Client: The target is a DUF4440 domain-containing protein from Aspergillaceae, possibly just one domain of it: MEITEIRTCETKAWNALTQSGEALIPLLAKDCVMVFQGGMMLANESLLQVLSSDAFQPWSKYTITNDQVLPIDSNGSCALIVYKVSAERGKGDGEENVVFTALCSSIWRSYESNMGLKNWEMVSHQQTPV

The starting binder is a nanobody, numbered sequentially along its chain: QVQLVESGGGLVQPGGSLRLSCAASGINGFINIMGWYRQAPGKQRELVARSASDGTTEYADSVKGRFTISRDNDKSTVYLQMNSLKPEDTAVYYCNINAFDFDRQRFIESWGQGTQVTVSS

Predicted starting complex, target first:
């Protein structure tokens, strides 16, 4: 596992979110859990429903800084990335863009695709707004 | 600001029916849980019925078979059909939601102001 692989995975996830919530779904493990402020988490059907919601507004841009990649296992098949994100999205009616800043973590796990290639899936994601 | 507008309460005879409605607004988000609670004078607020976005429902034992919760996600509205009403169903009924707010990237819980249901002969 190379650190740049995991940075690429996280960038792919955020690039997907600049397109749509649904664009993120192929990058997620089936059992992916996302943790947000407010006492609940998104998993299973609720995570898919949130990502597929008509109310989801794509991010217009984002910046990831201060990333650190930490291996979880000795085989390089699972890794944690922690970082800070700054992201903007518009409301679509001429109002000011919404600016969101958070400390984040994600866990990525490798798997073998149907064609025998190494791929990565997101198993968890967490945001702490700052 | 999240707002919950409840309607459909009132006075009804035992054995009658009422349908409560609660419409949510002010959320740029996805409503995960919608539900109804009730509170009779001198008692604690208790769950009546709850509907999760995955289609699961939960009912208090005292209302099973008589009450039906349903939701219209396009209108962000939850309903409580109350049949075979009894005097012990007399209470203020409160709408409750839990939603993921996309602007704030967090869950928000909100309560309605309550609507009175009175069942008396």
């Amino acid at each position: 596992m190379e650190i740049t692989e995991i940075r690429t995975c996280e960038t792919k996830a955020w690039n997907a979110l600049t397109q749509s919530g649904e664009a993120l779904i192929p990058l997620l493990a089936k059992d992916c859990v996302m943790v947000f402020q407010g006492g609940m988490m998104l998993a299973n059907e609720s995570l898919l429903q949130v990502l597929s919601s008509d109310a989801f507004q794509p991010w217009s841009k984002y910046t990831i800084t201060n990333d650190q990649v930490l291996p979880i296992d000795s085989n390089g098949s699972c890794a944690l990335i922690v970082y800070k994100v700054s992201a903007e999205r518009g409301k679509g009616d001429g109002e000011e863009n919404v600016v969101f800043t958070a400390l984040c973590s994600s866990i990525w796990r490798s798997y073998e695709s149907n064609m025998g290639l190494k791929n990565w899936e997101m198993v968890s994601h967490q945001q702490t707004p700052v | 600001q999240v707002q919950l507008v409840e309607s459909g309460g009132g006075l009804v005879q035992p054995g009658g029916s009422l349908r409560l409605s609660c419409a949510a607004s002010g959320i740029n988000g996805f409503i995960n849980i919608m539900g109804w609670y009730r509170q009779a004078p001198g008692k604690q607020r208790e769950l009546v019925a709850r509907s999760a976005s995955d289609g699961t429902t939960e009912y208090a034992d005292s209302v099973k078979g008589r009450f039906t919760i349903s939701r219209d996600n396009d209108k962000s509205t939850v309903y409580l059909q109350m049949n075979s009403l009894k005097p012990e169903d007399t209470a203020v009924y409160y709408c409750n939601i839990n939603a993921f707010d996309f602007d704030r990237q967090r869950f928000i819980e909100s309560w309605g102001q309550g609507t009175q249901v009175t069942v008396s002969s």

Where does it sit?

Consultant: Against a largely hydrophobic patch formed by the target's Phe36, Met40, Leu42 and Val50. CDR1 and CDR3 cover that patch, CDR2 meets target Glu45 and Gln49, and CDR3 also reaches target Gln37, Phe56 and Arg89. Every structure and effect here comes from a prediction model's assessment, with no laboratory measurement.

Client: The first round makes F30Y and R106E. Binder Phe30 rests on target Gln49 and Val50, and Arg106 on target Gln37. What would you expect?

Consultant: Expect much weaker binding, with no reliable placement of the nanobody. The added hydroxyl or the reversed charge could be responsible.

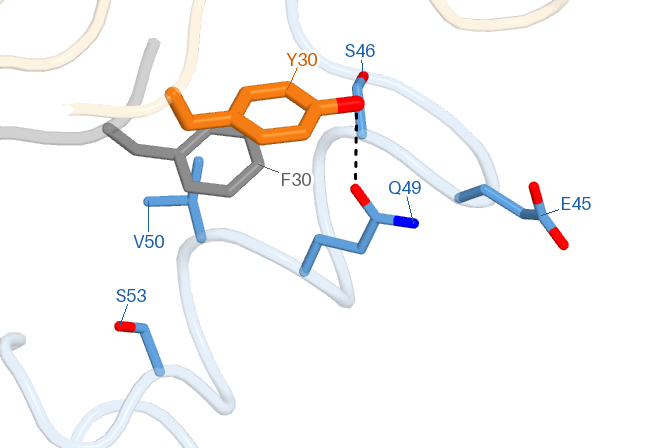
F30Y near target Gln49 and Val50, with the old side chain gray, the new one orange and target residues blue. These views use one predicted model apiece and draw its polar contacts as dashes; the text goes by what most predictions agree on, which may be fewer bonds.

Client: What is the expected outcome of F30I alone, at that same contact with target Gln49 and Val50?

Consultant: Probably diminished binding, again without a dependable pose. A branched side chain may not replace the ring's broad face. The starting design remains the running best.

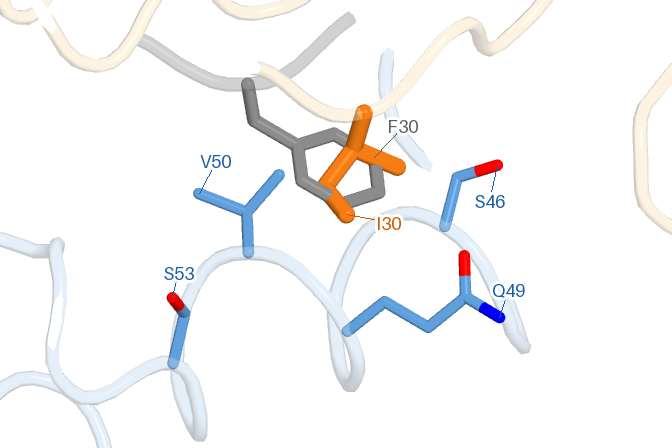
F30I beside target Gln49, Val50 and Ser53.

Client: Binder Phe107 touches target Phe36, Gly38 and Met40 through Leu42, and pairs its backbone with Gln37. Does F107K weaken or strengthen the association?

Consultant: It is predicted to strengthen it, and carries forward. Lys107 keeps the backbone bond and lies along target Gly38, Gly39 and Met40. Binder Phe100 picks up target Met40 as binder Asn98 loses it, so a slimmer neighbor may let Phe100 settle in.

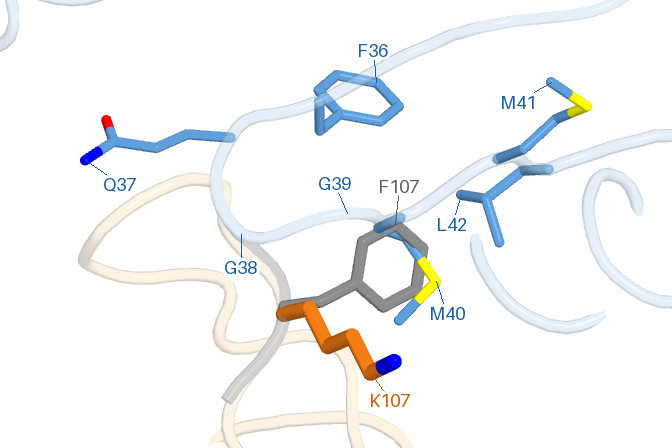
F107K along target Phe36 through Leu42.

Client: Binder Asn32 only grazes target Met40, while Arg106 leans on target Gln37. How do N32L and R106E change binding?

Consultant: They boost predicted binding, and both join the running best. Leu32 contacts target Met40, Leu42 and Ser46, plausibly extending the hydrophobic cover, while Glu106 hydrogen-bonds to target Gln37. Either could account for the gain.

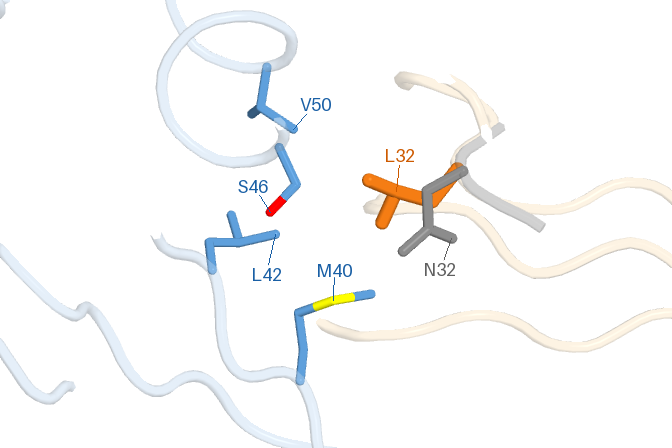
N32L facing target Met40, Leu42 and Ser46.

Client: Would F30A with F102Y help or hurt? Binder Phe30 now touches target Gln49, Val50 and Ser53; Phe102 touches target Val50, Ser53, Ala55 and Phe56.

Consultant: Hurt, by prediction. Ala30 retains only target Val50. Tyr102 adds hydrogen bonds to target Ser53 and the Val50 backbone, but these may not repay the lost ring, or may themselves be costly.

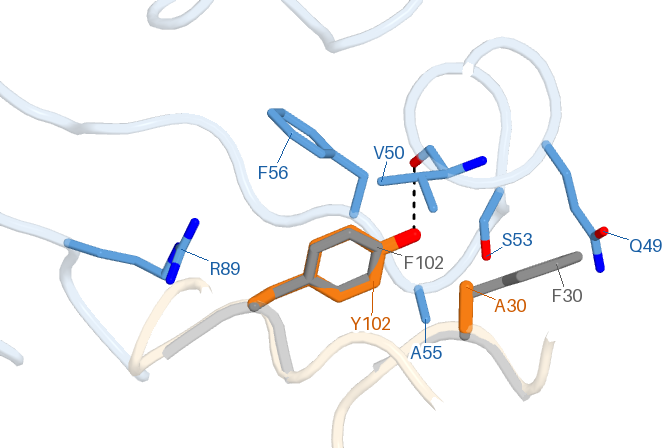
F102Y and F30A around target Val50, Ser53 and Phe56.

Client: What would you expect from L32Y, where the leucine meets target Met40, Leu42 and Ser46?

Consultant: Expect far weaker binding and no trustworthy pose. Tyrosine is probably too bulky or polar for that spot.

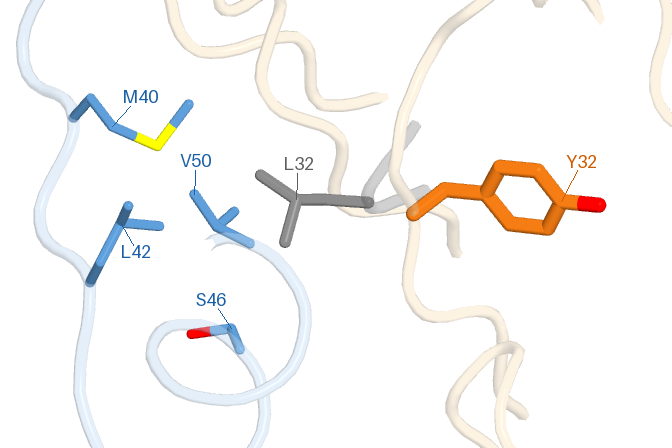
L32Y near target Met40, Leu42 and Ser46.

Client: L32P changes that same leucine, and S53V replaces a serine that hydrogen-bonds to target Gln49 through both side chain and backbone. What is the expected outcome?

Consultant: Probably greatly diminished binding, with placement uncertain. Proline could distort CDR1, and valine lacks the hydroxyl; their effects cannot be separated.

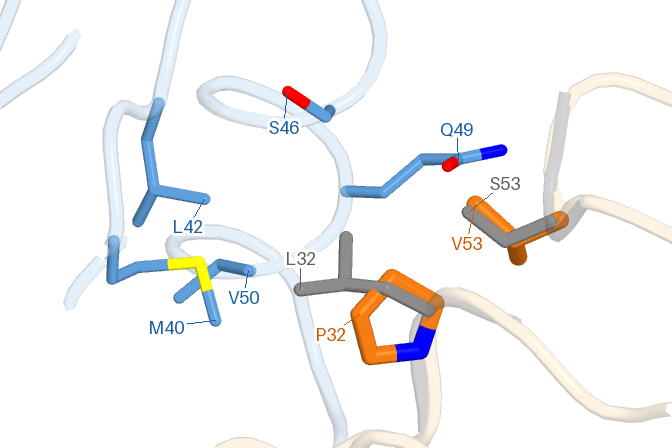
L32P and S53V laid onto the earlier pose, near target Met40, Leu42 and Gln49.

Client: Do F30L and L32I weaken or strengthen it? The old residues cover target Gln49, Val50 and Ser53, and Met40, Leu42 and Ser46, respectively.

Consultant: They weaken it sharply in the prediction. Leu30 loses target Ser53, and Ile32 merely brushes target Met40 and Val50. Both are still hydrophobic, so shape seems to matter.

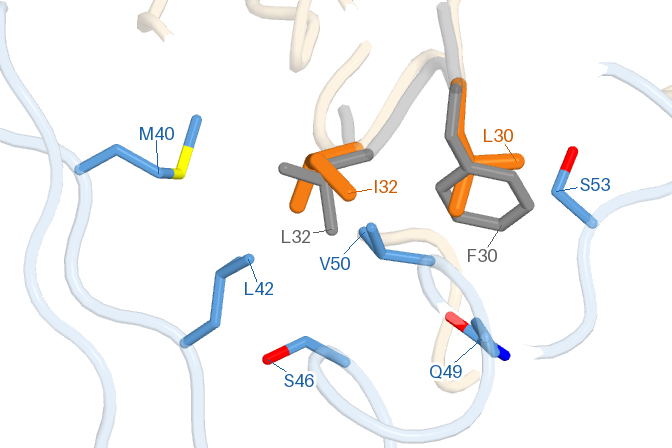
F30L and L32I by target Met40, Leu42, Gln49 and Val50.

Client: Binder Asp103 forms a salt bridge with target Lys91 and touches Val98; Glu106 hydrogen-bonds to target Gln37. How do D103N and E106S change binding?

Consultant: They boost modelled binding, and both are kept. The salt bridge and that hydrogen bond disappear, though contact with target Val98 and Gln37 remains. Binder Arg104 gains a backbone hydrogen bond to target Gln37, and Gln105 bonds to target Arg89. The loop may sit better, but neither edit can be singled out.

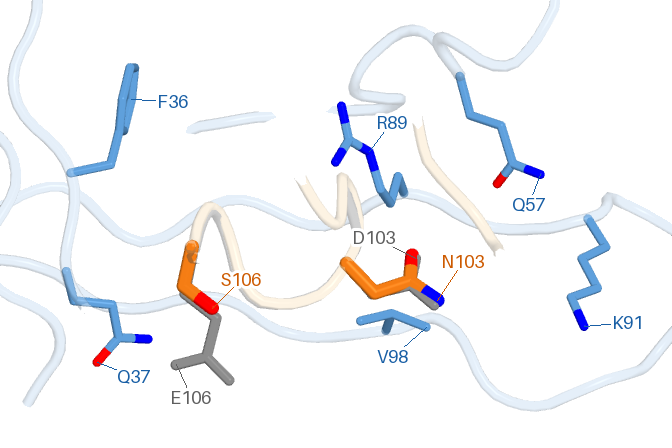
D103N and E106S near target Gln37, Arg89, Lys91 and Val98.

Client: Binder Phe100 lies against target Phe36, Met40, Leu42 and Val50. Would F100I help or hurt?

Consultant: Hurt badly, the prediction says, leaving no convincing pose. Isoleucine probably cannot span those hydrophobic residues as the ring does.

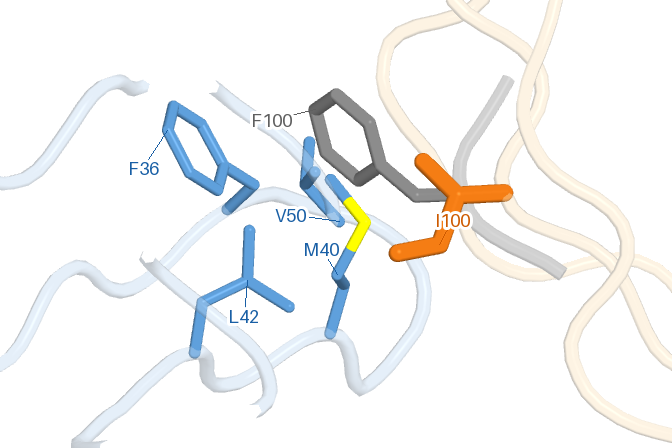
F100I amid target Phe36, Met40, Leu42 and Val50.

Client: What would you expect from F100L there, together with L32G at the contact with target Met40, Leu42 and Ser46?

Consultant: Expect much weaker binding, without a reliable pose. Both edits remove hydrophobic bulk, likely leaving the patch poorly covered.

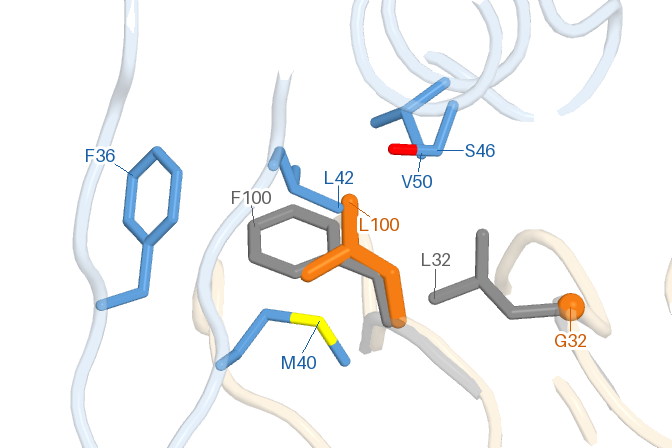
F100L and L32G laid onto the earlier pose, near target Phe36, Met40 and Leu42.

Client: What is the expected outcome of S53N, replacing the binder serine that bonds to target Gln49?

Consultant: Probably diminished binding. Asn53 loses the hydrogen bonds and scarcely reaches target Gln49. The geometry seems to suit a short hydroxyl better than an amide.

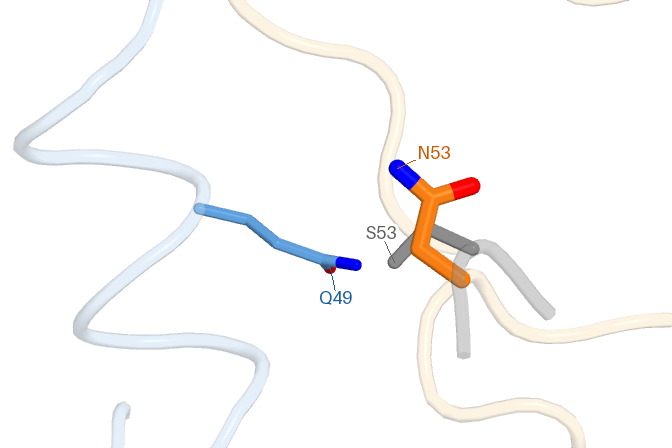
S53N beside target Gln49.

Client: Binder Ala99 hardly touches target Met40. Does A99T weaken or strengthen the association?

Consultant: It is predicted to do neither, so the running best stands. Thr99 stays just as marginal, which probably explains the tolerance.

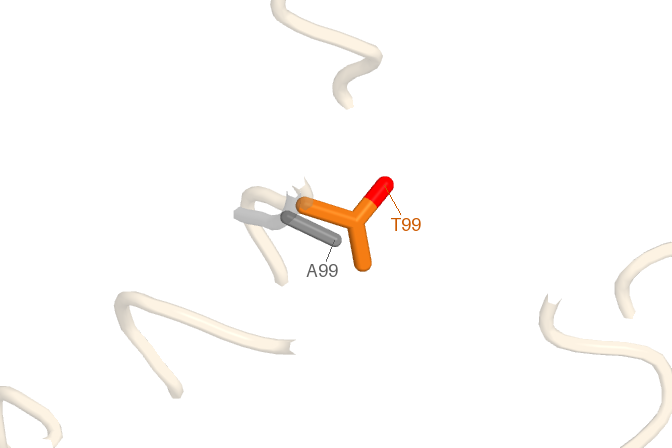
A99T, with no target residue close enough to draw.

Client: How does G29T change binding, given that binder Gly29 only skims target Ala55?

Consultant: It leaves predicted binding about as is, and is not kept. Thr29 also just skims target Ala55, apparently adding little useful surface.

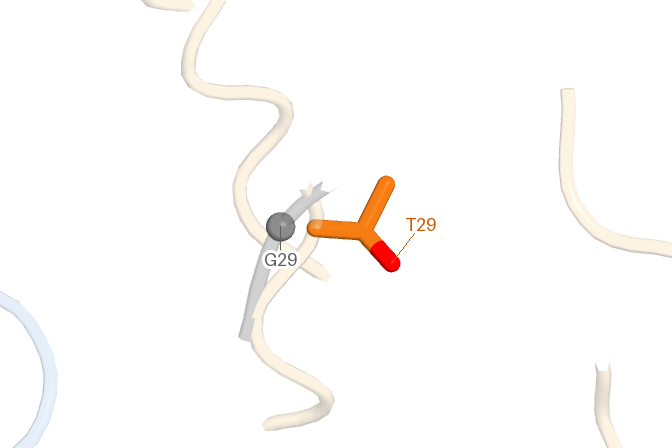
G29T, with no target residue near enough to show.

Client: Would G29D there help or hurt, combined with S53Y at the serine bonded to target Gln49?

Consultant: It is expected to hurt. Asp29 finds no stable partner, Tyr53 rests on target Gln49 without hydrogen bonding, and binder Phe30 loses target Ser53. The missing bonds are a plausible cause, as with S53N, though G29D may contribute.

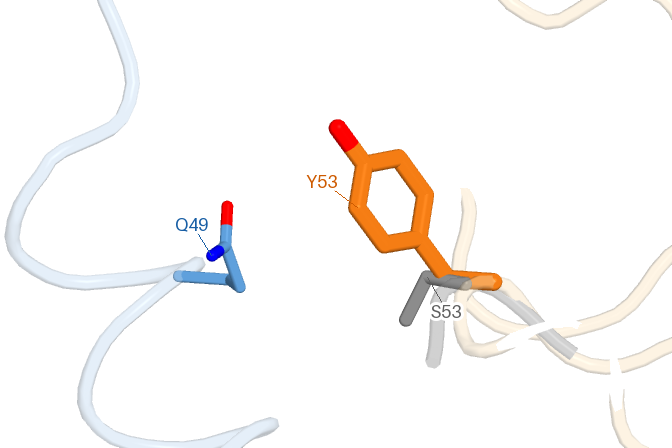
S53Y beside target Gln49.

Client: What would you expect from L32N and N103Q? Leu32 covers target Met40, Leu42 and Ser46, and Asn103 touches target Val98.

Consultant: Expect weaker binding, likely. Gln103 reaches target Arg89 and hydrogen-bonds to the Gly90 backbone, but Asn32 only grazes target Met40, and binder Phe100 loses target Leu42. The thinner hydrophobic cover may outweigh the new bond.

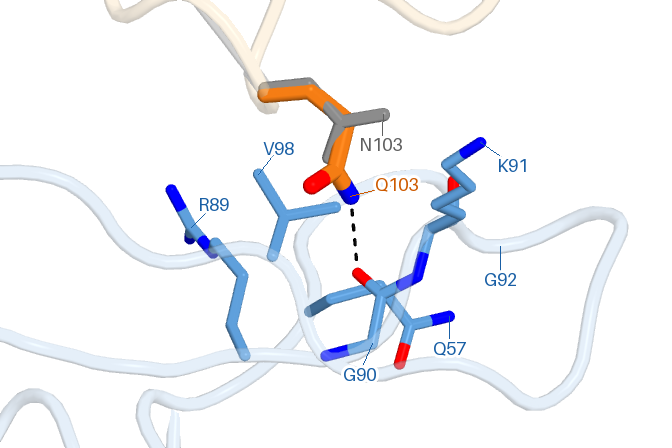
N103Q near target Arg89, Gly90 and Val98.

Client: What is the expected outcome of F100R and S106F? Binder Phe100 covers target Phe36, Met40, Leu42 and Val50, while Ser106 touches target Gln37.

Consultant: Probably severely diminished binding, with no credible pose. Putting a charge into the hydrophobic patch is the likelier problem, although S106F is not examined alone.

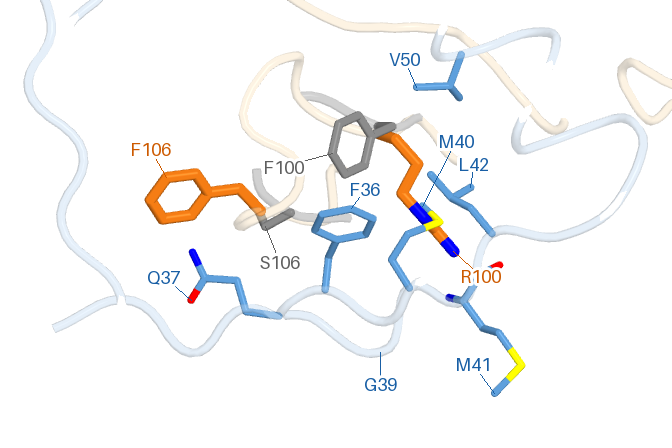
F100R and S106F laid onto the earlier pose, near target Phe36, Gln37, Met40 and Leu42.

Client: Which design comes out best overall?

Consultant: The one from round nine, carrying N32L, D103N, R106S and F107K. Its predicted binding is far better than the start's, though the modelled interface earns only moderate confidence.

Its sequence is: QVQLVESGGGLVQPGGSLRLSCAASGINGFILIMGWYRQAPGKQRELVARSASDGTTEYADSVKGRFTISRDNDKSTVYLQMNSLKPEDTAVYYCNINAFDFNRQSKIESWGQGTQVTVSS

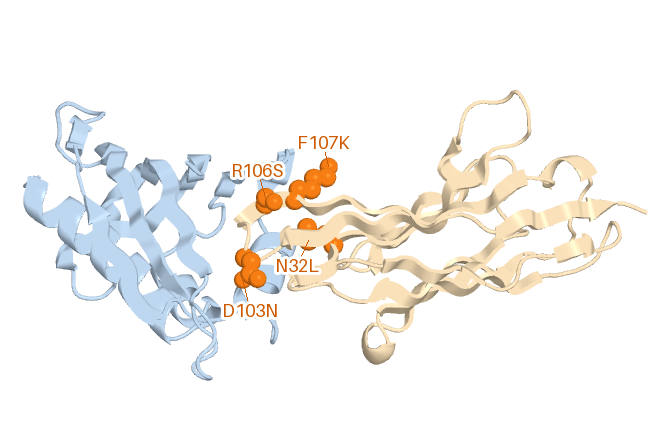
The final complex, with the target pale blue, the binder pale orange and side chains that differ from the start as orange spheres.

Client: So what does this target want from a binder?

Consultant: The predictions favor well-shaped hydrophobic cover: binder Phe100 over target Phe36, Met40, Leu42 and Val50, Leu32 alongside it, and Phe30 against target Gln49 and Val50. Phe102 adds contact with target Ala55 and Phe56, though its role is never isolated.

Around that core, they favor binder Ser53 bonding to target Gln49, and lysine over phenylalanine at 107, with the backbone still paired to target Gln37. Binder Gln105 bonds to target Arg89 and Gln127, and the neutral Asn103 and Ser106 together do better than two acids. Binder positions 29 and 99 tolerate threonine without benefit.

The predictions argue against replacing the rings at binder positions 30 and 100, even with other hydrophobic residues, against tyrosine at 32, and against larger side chains at 53. Extra hydrogen bonds or a salt bridge do not by themselves mean better predicted binding.